# Reading the interface of a nanobody designed against a MarR family regulator

The starting design is a 114-residue nanobody (VHH) that lies against a MarR family transcriptional regulator from Comamonadaceae, using all three CDRs and some framework. Nothing was tested at the bench, so every structure and every change in binding here is a computed prediction.

Target sequence: MTNIESIQKLIPITENALKVRDWERSNLPIEQSALALDLFLVIAYNTIKSKPLTLKLLFHTIDFSEAGIRKHLKRLLADGWCSLEGAEHDKRLRLVVAQPKMLNALTNYSEILKDAFGNKAQTV

Starting nanobody: QVQLVETGGGLVQPGGSLRLSCTASGFISDDKALTWYRQAPGKQRELVAVILLGVGITNYTDSVRGRFTISRDNTKNMVYLQMNSLKPEDTAVYYCNVFLSSSWGQGTQVTVSS

Numbering runs sequentially along each chain, without an antibody scheme. CDR1 meets target K49 and S50 at the end of a helix. CDR2 stretches from the target's S50–P52 loop across strand residues E85 and V97 to P100 and L103, while CDR3 rests against target I48, L103 and L106.

Substitutions are always in the binder, and each round modifies the template, meaning the best design so far.

## Round 1

The substitutions are D30->G, I57->L and F99->G. D30 in CDR1 grazes target S50, I57 in CDR2 lies on target E85 and V97, and F99 in CDR3 covers target I48, L103 and L106.

Computed binding goes down sharply, and the variant cannot be placed reliably. Stripping a large side chain from a hydrophobic patch is a plausible cause, though not an isolated one.

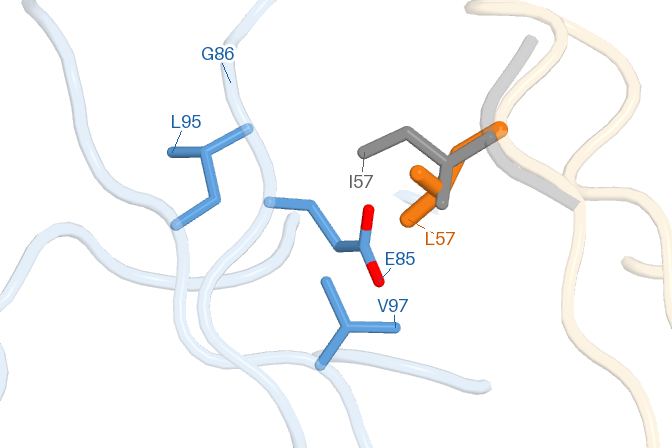
I57->L, with the variant overlaid on the template's pose near target E85, G86, L95 and V97 (old side chain gray, new orange, target blue). Each close-up shows one of several predicted models, with close polar atoms joined by dashes; a bond that most other predictions lack is treated as absent in the text.

## Round 2

This round combines G54->E and V55->P in CDR2 with L100->M in CDR3. G54 skims target S50, V55 leans on target P52, and L100 lightly touches target I48 and T107.

The calculation disfavors the set. P55 meets target S50 and P52 and makes a backbone hydrogen bond with E88, but E54 and M100 make only glancing contact. Binder D31 loses its salt bridge to target K49, which may outweigh the gains.

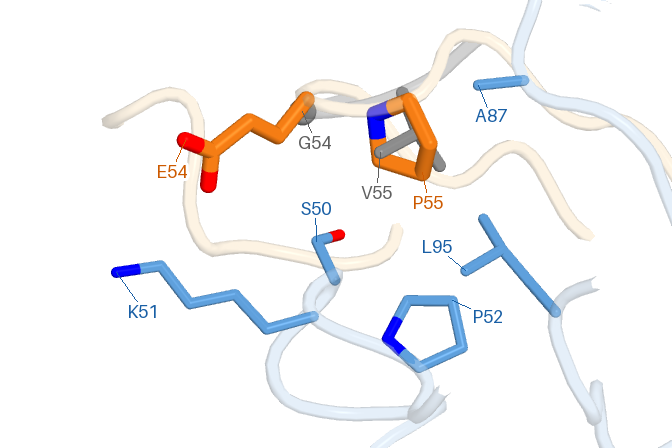
V55->P and G54->E beside target S50, K51 and P52.

## Round 3

Next come D31->E and K32->S in CDR1, and S102->D in CDR3. D31 pairs with target K49, while K32 puts a like charge near that lysine and hydrogen-bonds to target S50 through backbone. S102 has no consistent partner.

Computed binding goes up, and this becomes the template. E31 forms salt bridges with both target K49 and K51, S32 touches lightly, and D102 has no lasting contact. A longer acid and one less positive charge probably suit this lysine-rich spot.

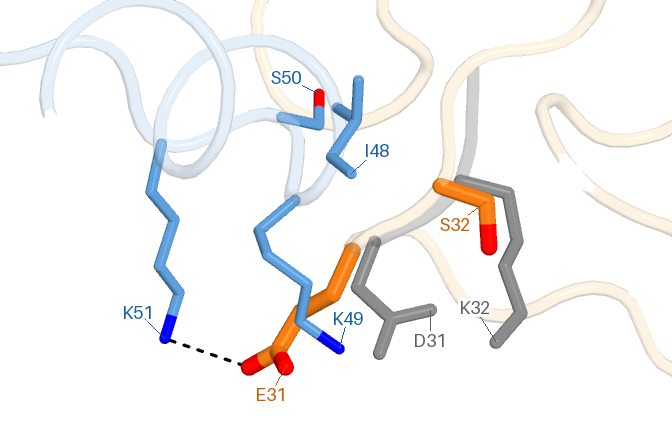
D31->E and K32->S near target I48, K49, S50 and K51.

## Round 4

Here the substitutions are A33->G, L52->F and N59->T. A33 in CDR1 touches target I48 and shares a backbone hydrogen bond with it. In CDR2, L52 sits against target T47, S50 and P52, and N59 against target P100.

The trio is strongly disfavored by the calculation. T59 hydrogen-bonds to the backbone of target A98, but G33 lets go of I48, and F52 trades P52 for I48 and L103. Binder E31 also stops lying against the lysines, suggesting that CDR1 has shifted.

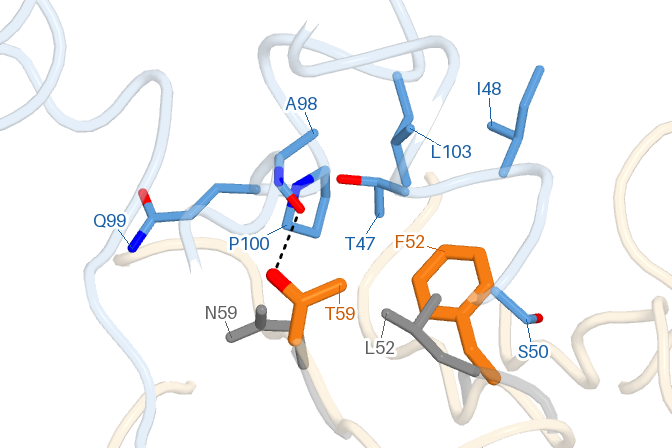
L52->F and N59->T among target T47, I48, S50, A98, P100 and L103.

## Round 5

Two leucines change, L52->V and L100->V. The first contacts target T47, S50 and P52, the second target T107.

Computed binding drops steeply, with no dependable pose to inspect. Valine may be too short at one or both sites.

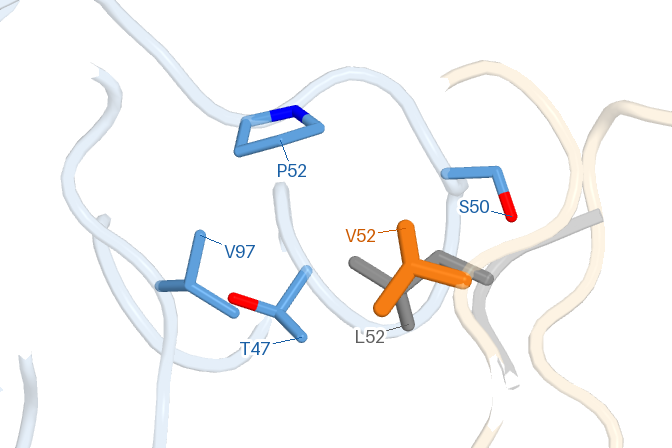
L52->V with target T47, S50, P52 and V97.

## Round 6

E31->Y replaces the acid bridging target K49 and K51, and L100->Y replaces the leucine on target T107.

The calculation strongly disfavors the pair and finds no trustworthy placement. Tyrosine cannot form salt bridges, which may be part of the cost.

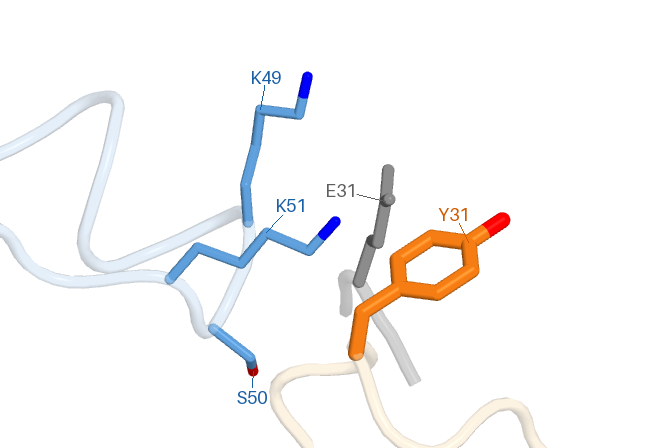
E31->Y with target K49, S50 and K51.

## Round 7

This variant carries S32->T, L53->Q and G56->L. S32 brushes target I48 through S50. In CDR2, L53 has a backbone hydrogen bond with target S50, and G56 just reaches target E88.

Computed binding goes far down. Q53 keeps the hydrogen bond, T32 stays peripheral and L56 finds no partner. Binder E31 loses its salt bridge to target K51, perhaps because added bulk displaces the loops.

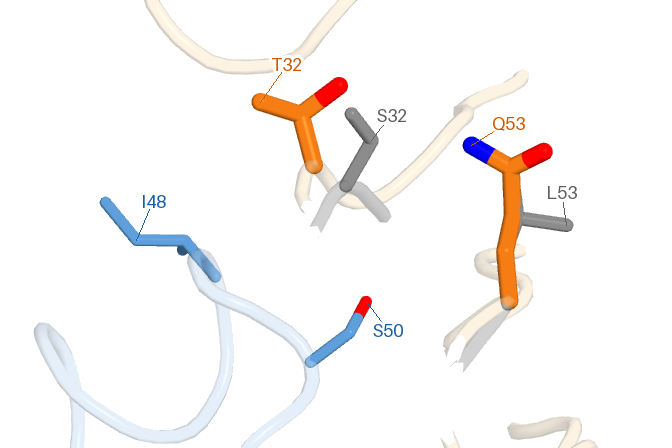
S32->T and L53->Q near target I48 and S50.

## Round 8

N59->V alters the residue on target P100, and F99->Y the ring on target I48, L103 and L106.

The calculation favors the pair, which is carried forward. V59 contacts target Q99 as well as P100, plausibly a good nonpolar match for the proline. Y99 retains the ring's contacts and adds hydrogen bonds to target T107 and the L103 backbone. Either could account for the gain.

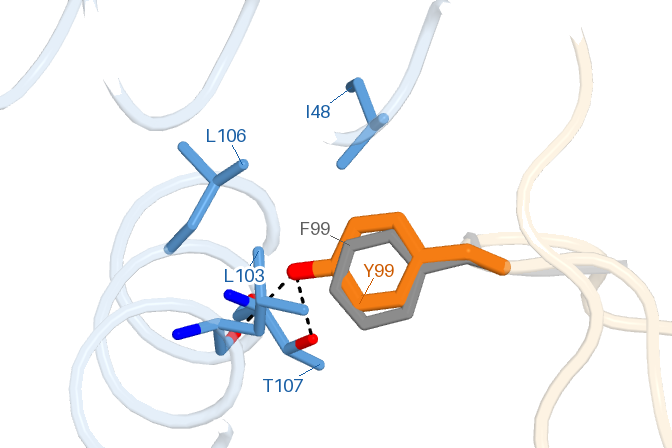
F99->Y against target I48, L103, L106 and T107.

## Round 9

Now G54->L is paired with Y99->I. G54 has a backbone hydrogen bond with target S50, and Y99 has the hydrophobic contacts and hydrogen bonds just described.

Computed binding goes up, giving a new template. L54 keeps its hydrogen bond and lies along target S50 and K51, and binder V55 gains a backbone hydrogen bond with S50. I99 retains only target I48, so the tyrosine's network is dispensable here. A closer hold on the target loop may compensate.

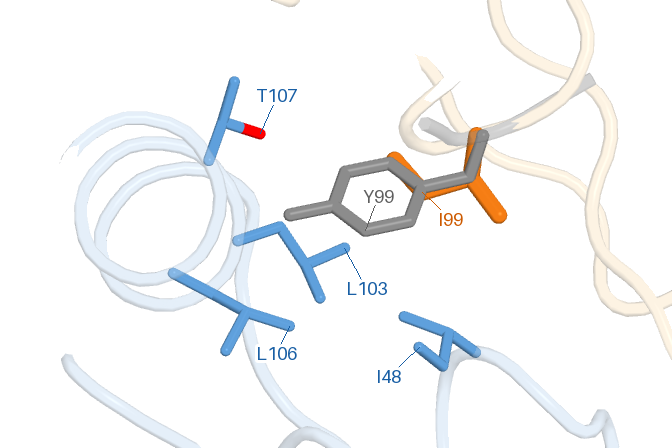
Y99->I with target I48, L103, L106 and T107.

## Round 10

The substitutions are L54->F and L100->Y. L54 lies along target S50 and K51, and L100 now touches target I48 and T107.

This pair is heavily disfavored by the calculation. F54 only grazes S50, and Y100 has no persistent contact. A salt bridge present in the template, from binder D102 to target K114, also disappears. The rigid rings seem to fit less well than leucine.

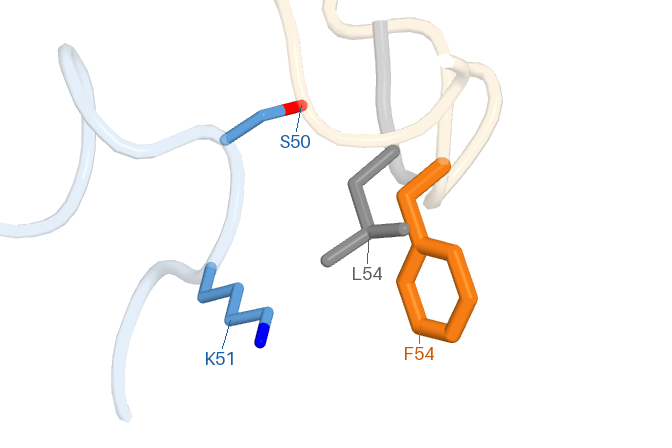
L54->F beside target S50 and K51.

## Round 11

S32->L changes a residue at the fringe of target I48 through S50, and V50->M changes the CDR2 residue on target L103.

Computed binding falls a long way. M50 still meets L103 and L32 merely brushes S50, while binder E31 loses target K51 and binder L52 loses S50. The larger side chains may push the nanobody off that loop.

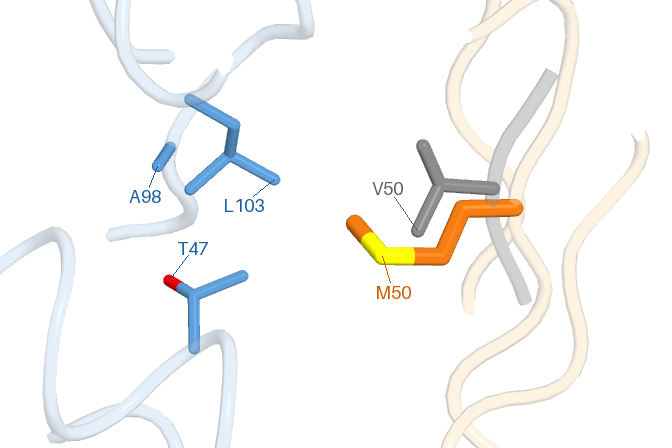
V50->M near target T47, A98 and L103.

## Round 12

This round brings L53->D, L54->E and I99->P. Both leucines have backbone hydrogen bonds with target S50, L54 also rests against S50 and K51, and I99 contacts target I48.

The calculation disfavors these by a wide margin. D53 keeps its hydrogen bond and P99 still touches I48, but binder positions 54 and 55 lose their bonds to S50. E54 touches K51 without forming a salt bridge, so the extra charge apparently buys little.

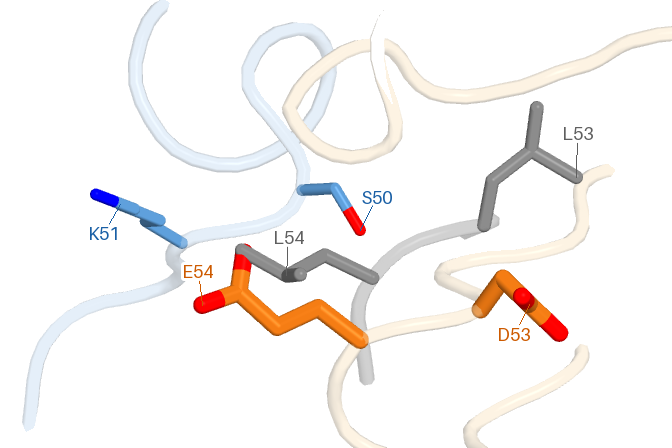
L54->E and L53->D beside target S50 and K51.

## Round 13

The substitutions are E31->Y, V50->I and I99->V. In this template E31 pairs with target K51, V50 touches target L103, and I99 touches target I48.

Computed binding goes down markedly, although all three keep their neighbors. The K51 salt bridge is gone, as is binder V55's hydrogen bond with target S50. Together with round 6, this suggests that position 31 benefits from its charge.

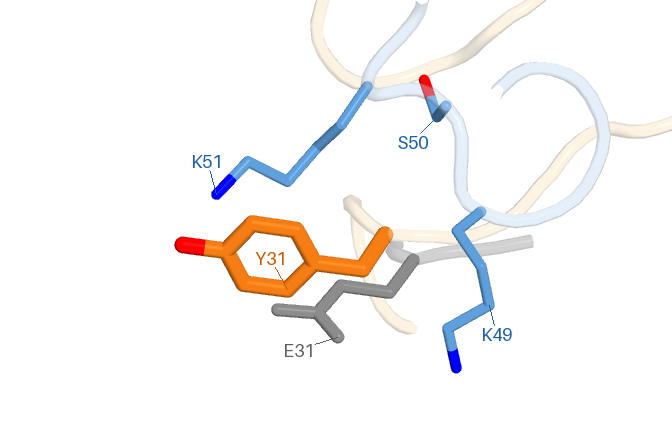
E31->Y near target K49, S50 and K51.

## Round 14

A33->F and V59->I both add bulk. A33 now only skims target I48, and V59 sits on target Q99 and P100.

The variant is strongly disfavored by the calculation. F33 reaches target T47, I48 and L103, and I59 adds V97. However, binder V50 leaves target L103, binder L100 leaves T107, and binder V55 loses its S50 hydrogen bond. The new contacts seem to displace existing ones.

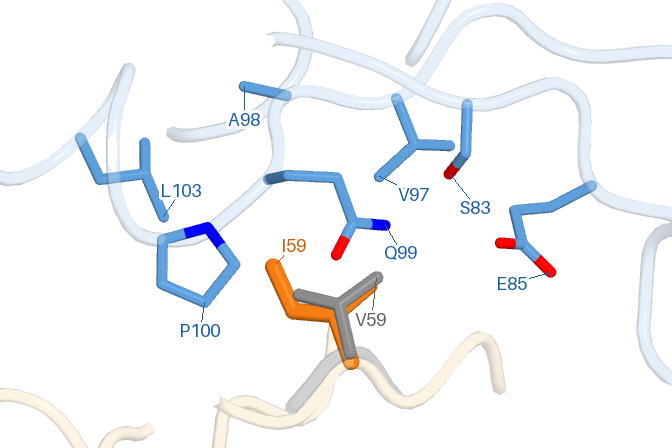
V59->I among target E85, V97, Q99, P100 and L103.

## Round 15

Here S32->R joins L52->Y and V55->Y. S32 lightly touches target I48 through S50, L52 contacts target T47, S50 and P52, and V55 contacts P52 and hydrogen-bonds with S50.

Computed binding takes a large step down. Y52 swaps target P52 for V97, and Y55 extends to A87, E88 and L95 but gives up the S50 bond. Binder E31 loses target K51. The rings may shift CDR2, and R32 returns positive charge to the lysines' neighborhood.

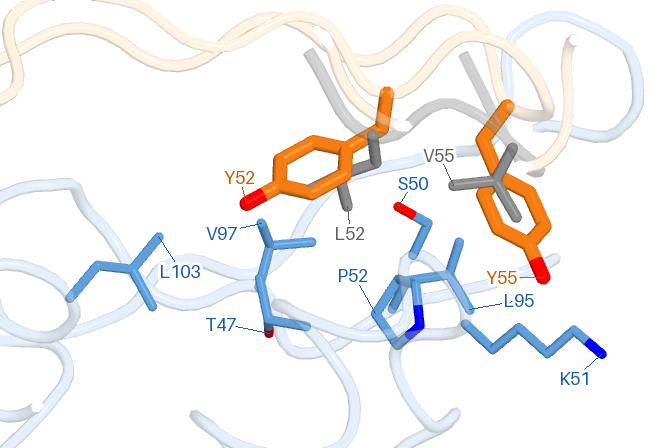
L52->Y and V55->Y near target T47, S50, P52, L95 and V97.

## Round 16

The substitutions are D30->V, L52->M and L100->I. D30 grazes target S50, L52 lies on target T47, S50 and P52, and L100 on target I48 and T107.

The calculation strongly disfavors the combination. V30 stays marginal, and M52 keeps the leucine's partners and adds V97. I100 retains only a faint touch on I48, and binder L53 and L54 lose their hydrogen bonds with S50. Even similar-sized hydrophobes apparently disturb the fit.

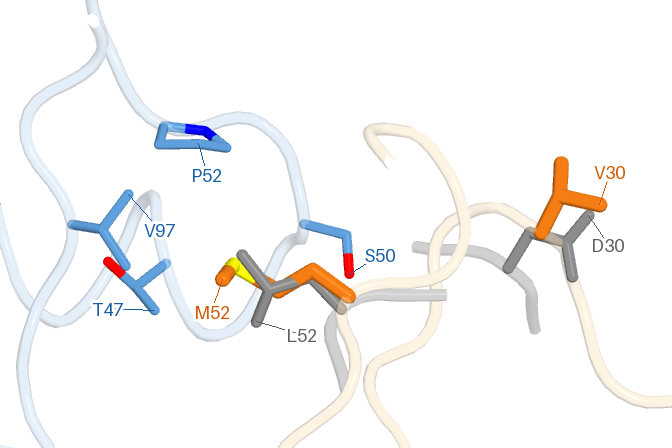
L52->M and D30->V with target T47, S50, P52 and V97.

## The resulting design

The best design is the round 9 template: QVQLVETGGGLVQPGGSLRLSCTASGFISDESALTWYRQAPGKQRELVAVILLLVGITVYTDSVRGRFTISRDNTKNMVYLQMNSLKPEDTAVYYCNVILSDSWGQGTQVTVSS

It differs from the start by D31->E, K32->S, G54->L, N59->V, F99->I and S102->D. Its computed binding is far above the starting design's, and its interface is predicted with confidence.

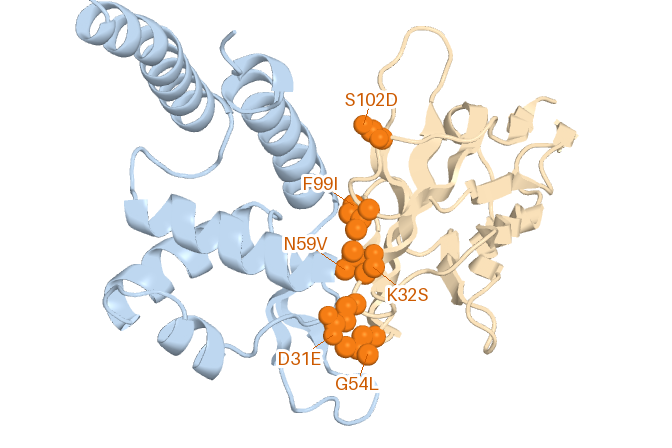
The final complex, with the target pale blue, the binder pale orange and side chains that differ from the start as orange spheres.

## What this target wants from a binder

No substitution was tried alone, so these preferences are inferred from combinations.

The predictions favor a close hold on the target's S50–P52 loop, with binder L52, L54 and V55 against it and backbone hydrogen bonds linking binder positions 53 through 55 to S50. Near target K49 and K51, they favor glutamate at binder position 31 and a small, neutral residue at 32. Binder D102 pairs with target K114, although it also lies near the like-charged E111.

Elsewhere they favor moderately sized aliphatic side chains: binder L47 and V50 on target L103, I57 on target E85 and V97, V59 on target Q99 and P100, and I99 and L100 on target I48. Framework T61 adds contact with target P100. Position 99 also accommodates an aromatic ring, whereas every variant that replaces binder L52 or L100 is disfavored.

On these predictions, avoid losing the acid at binder position 31, adding bulk at 32, 33 or 50, shrinking 99 below isoleucine, or putting rings at 52, 54, 55 or 100. Be wary of new contacts that come at the expense of the hold on target S50 and K51.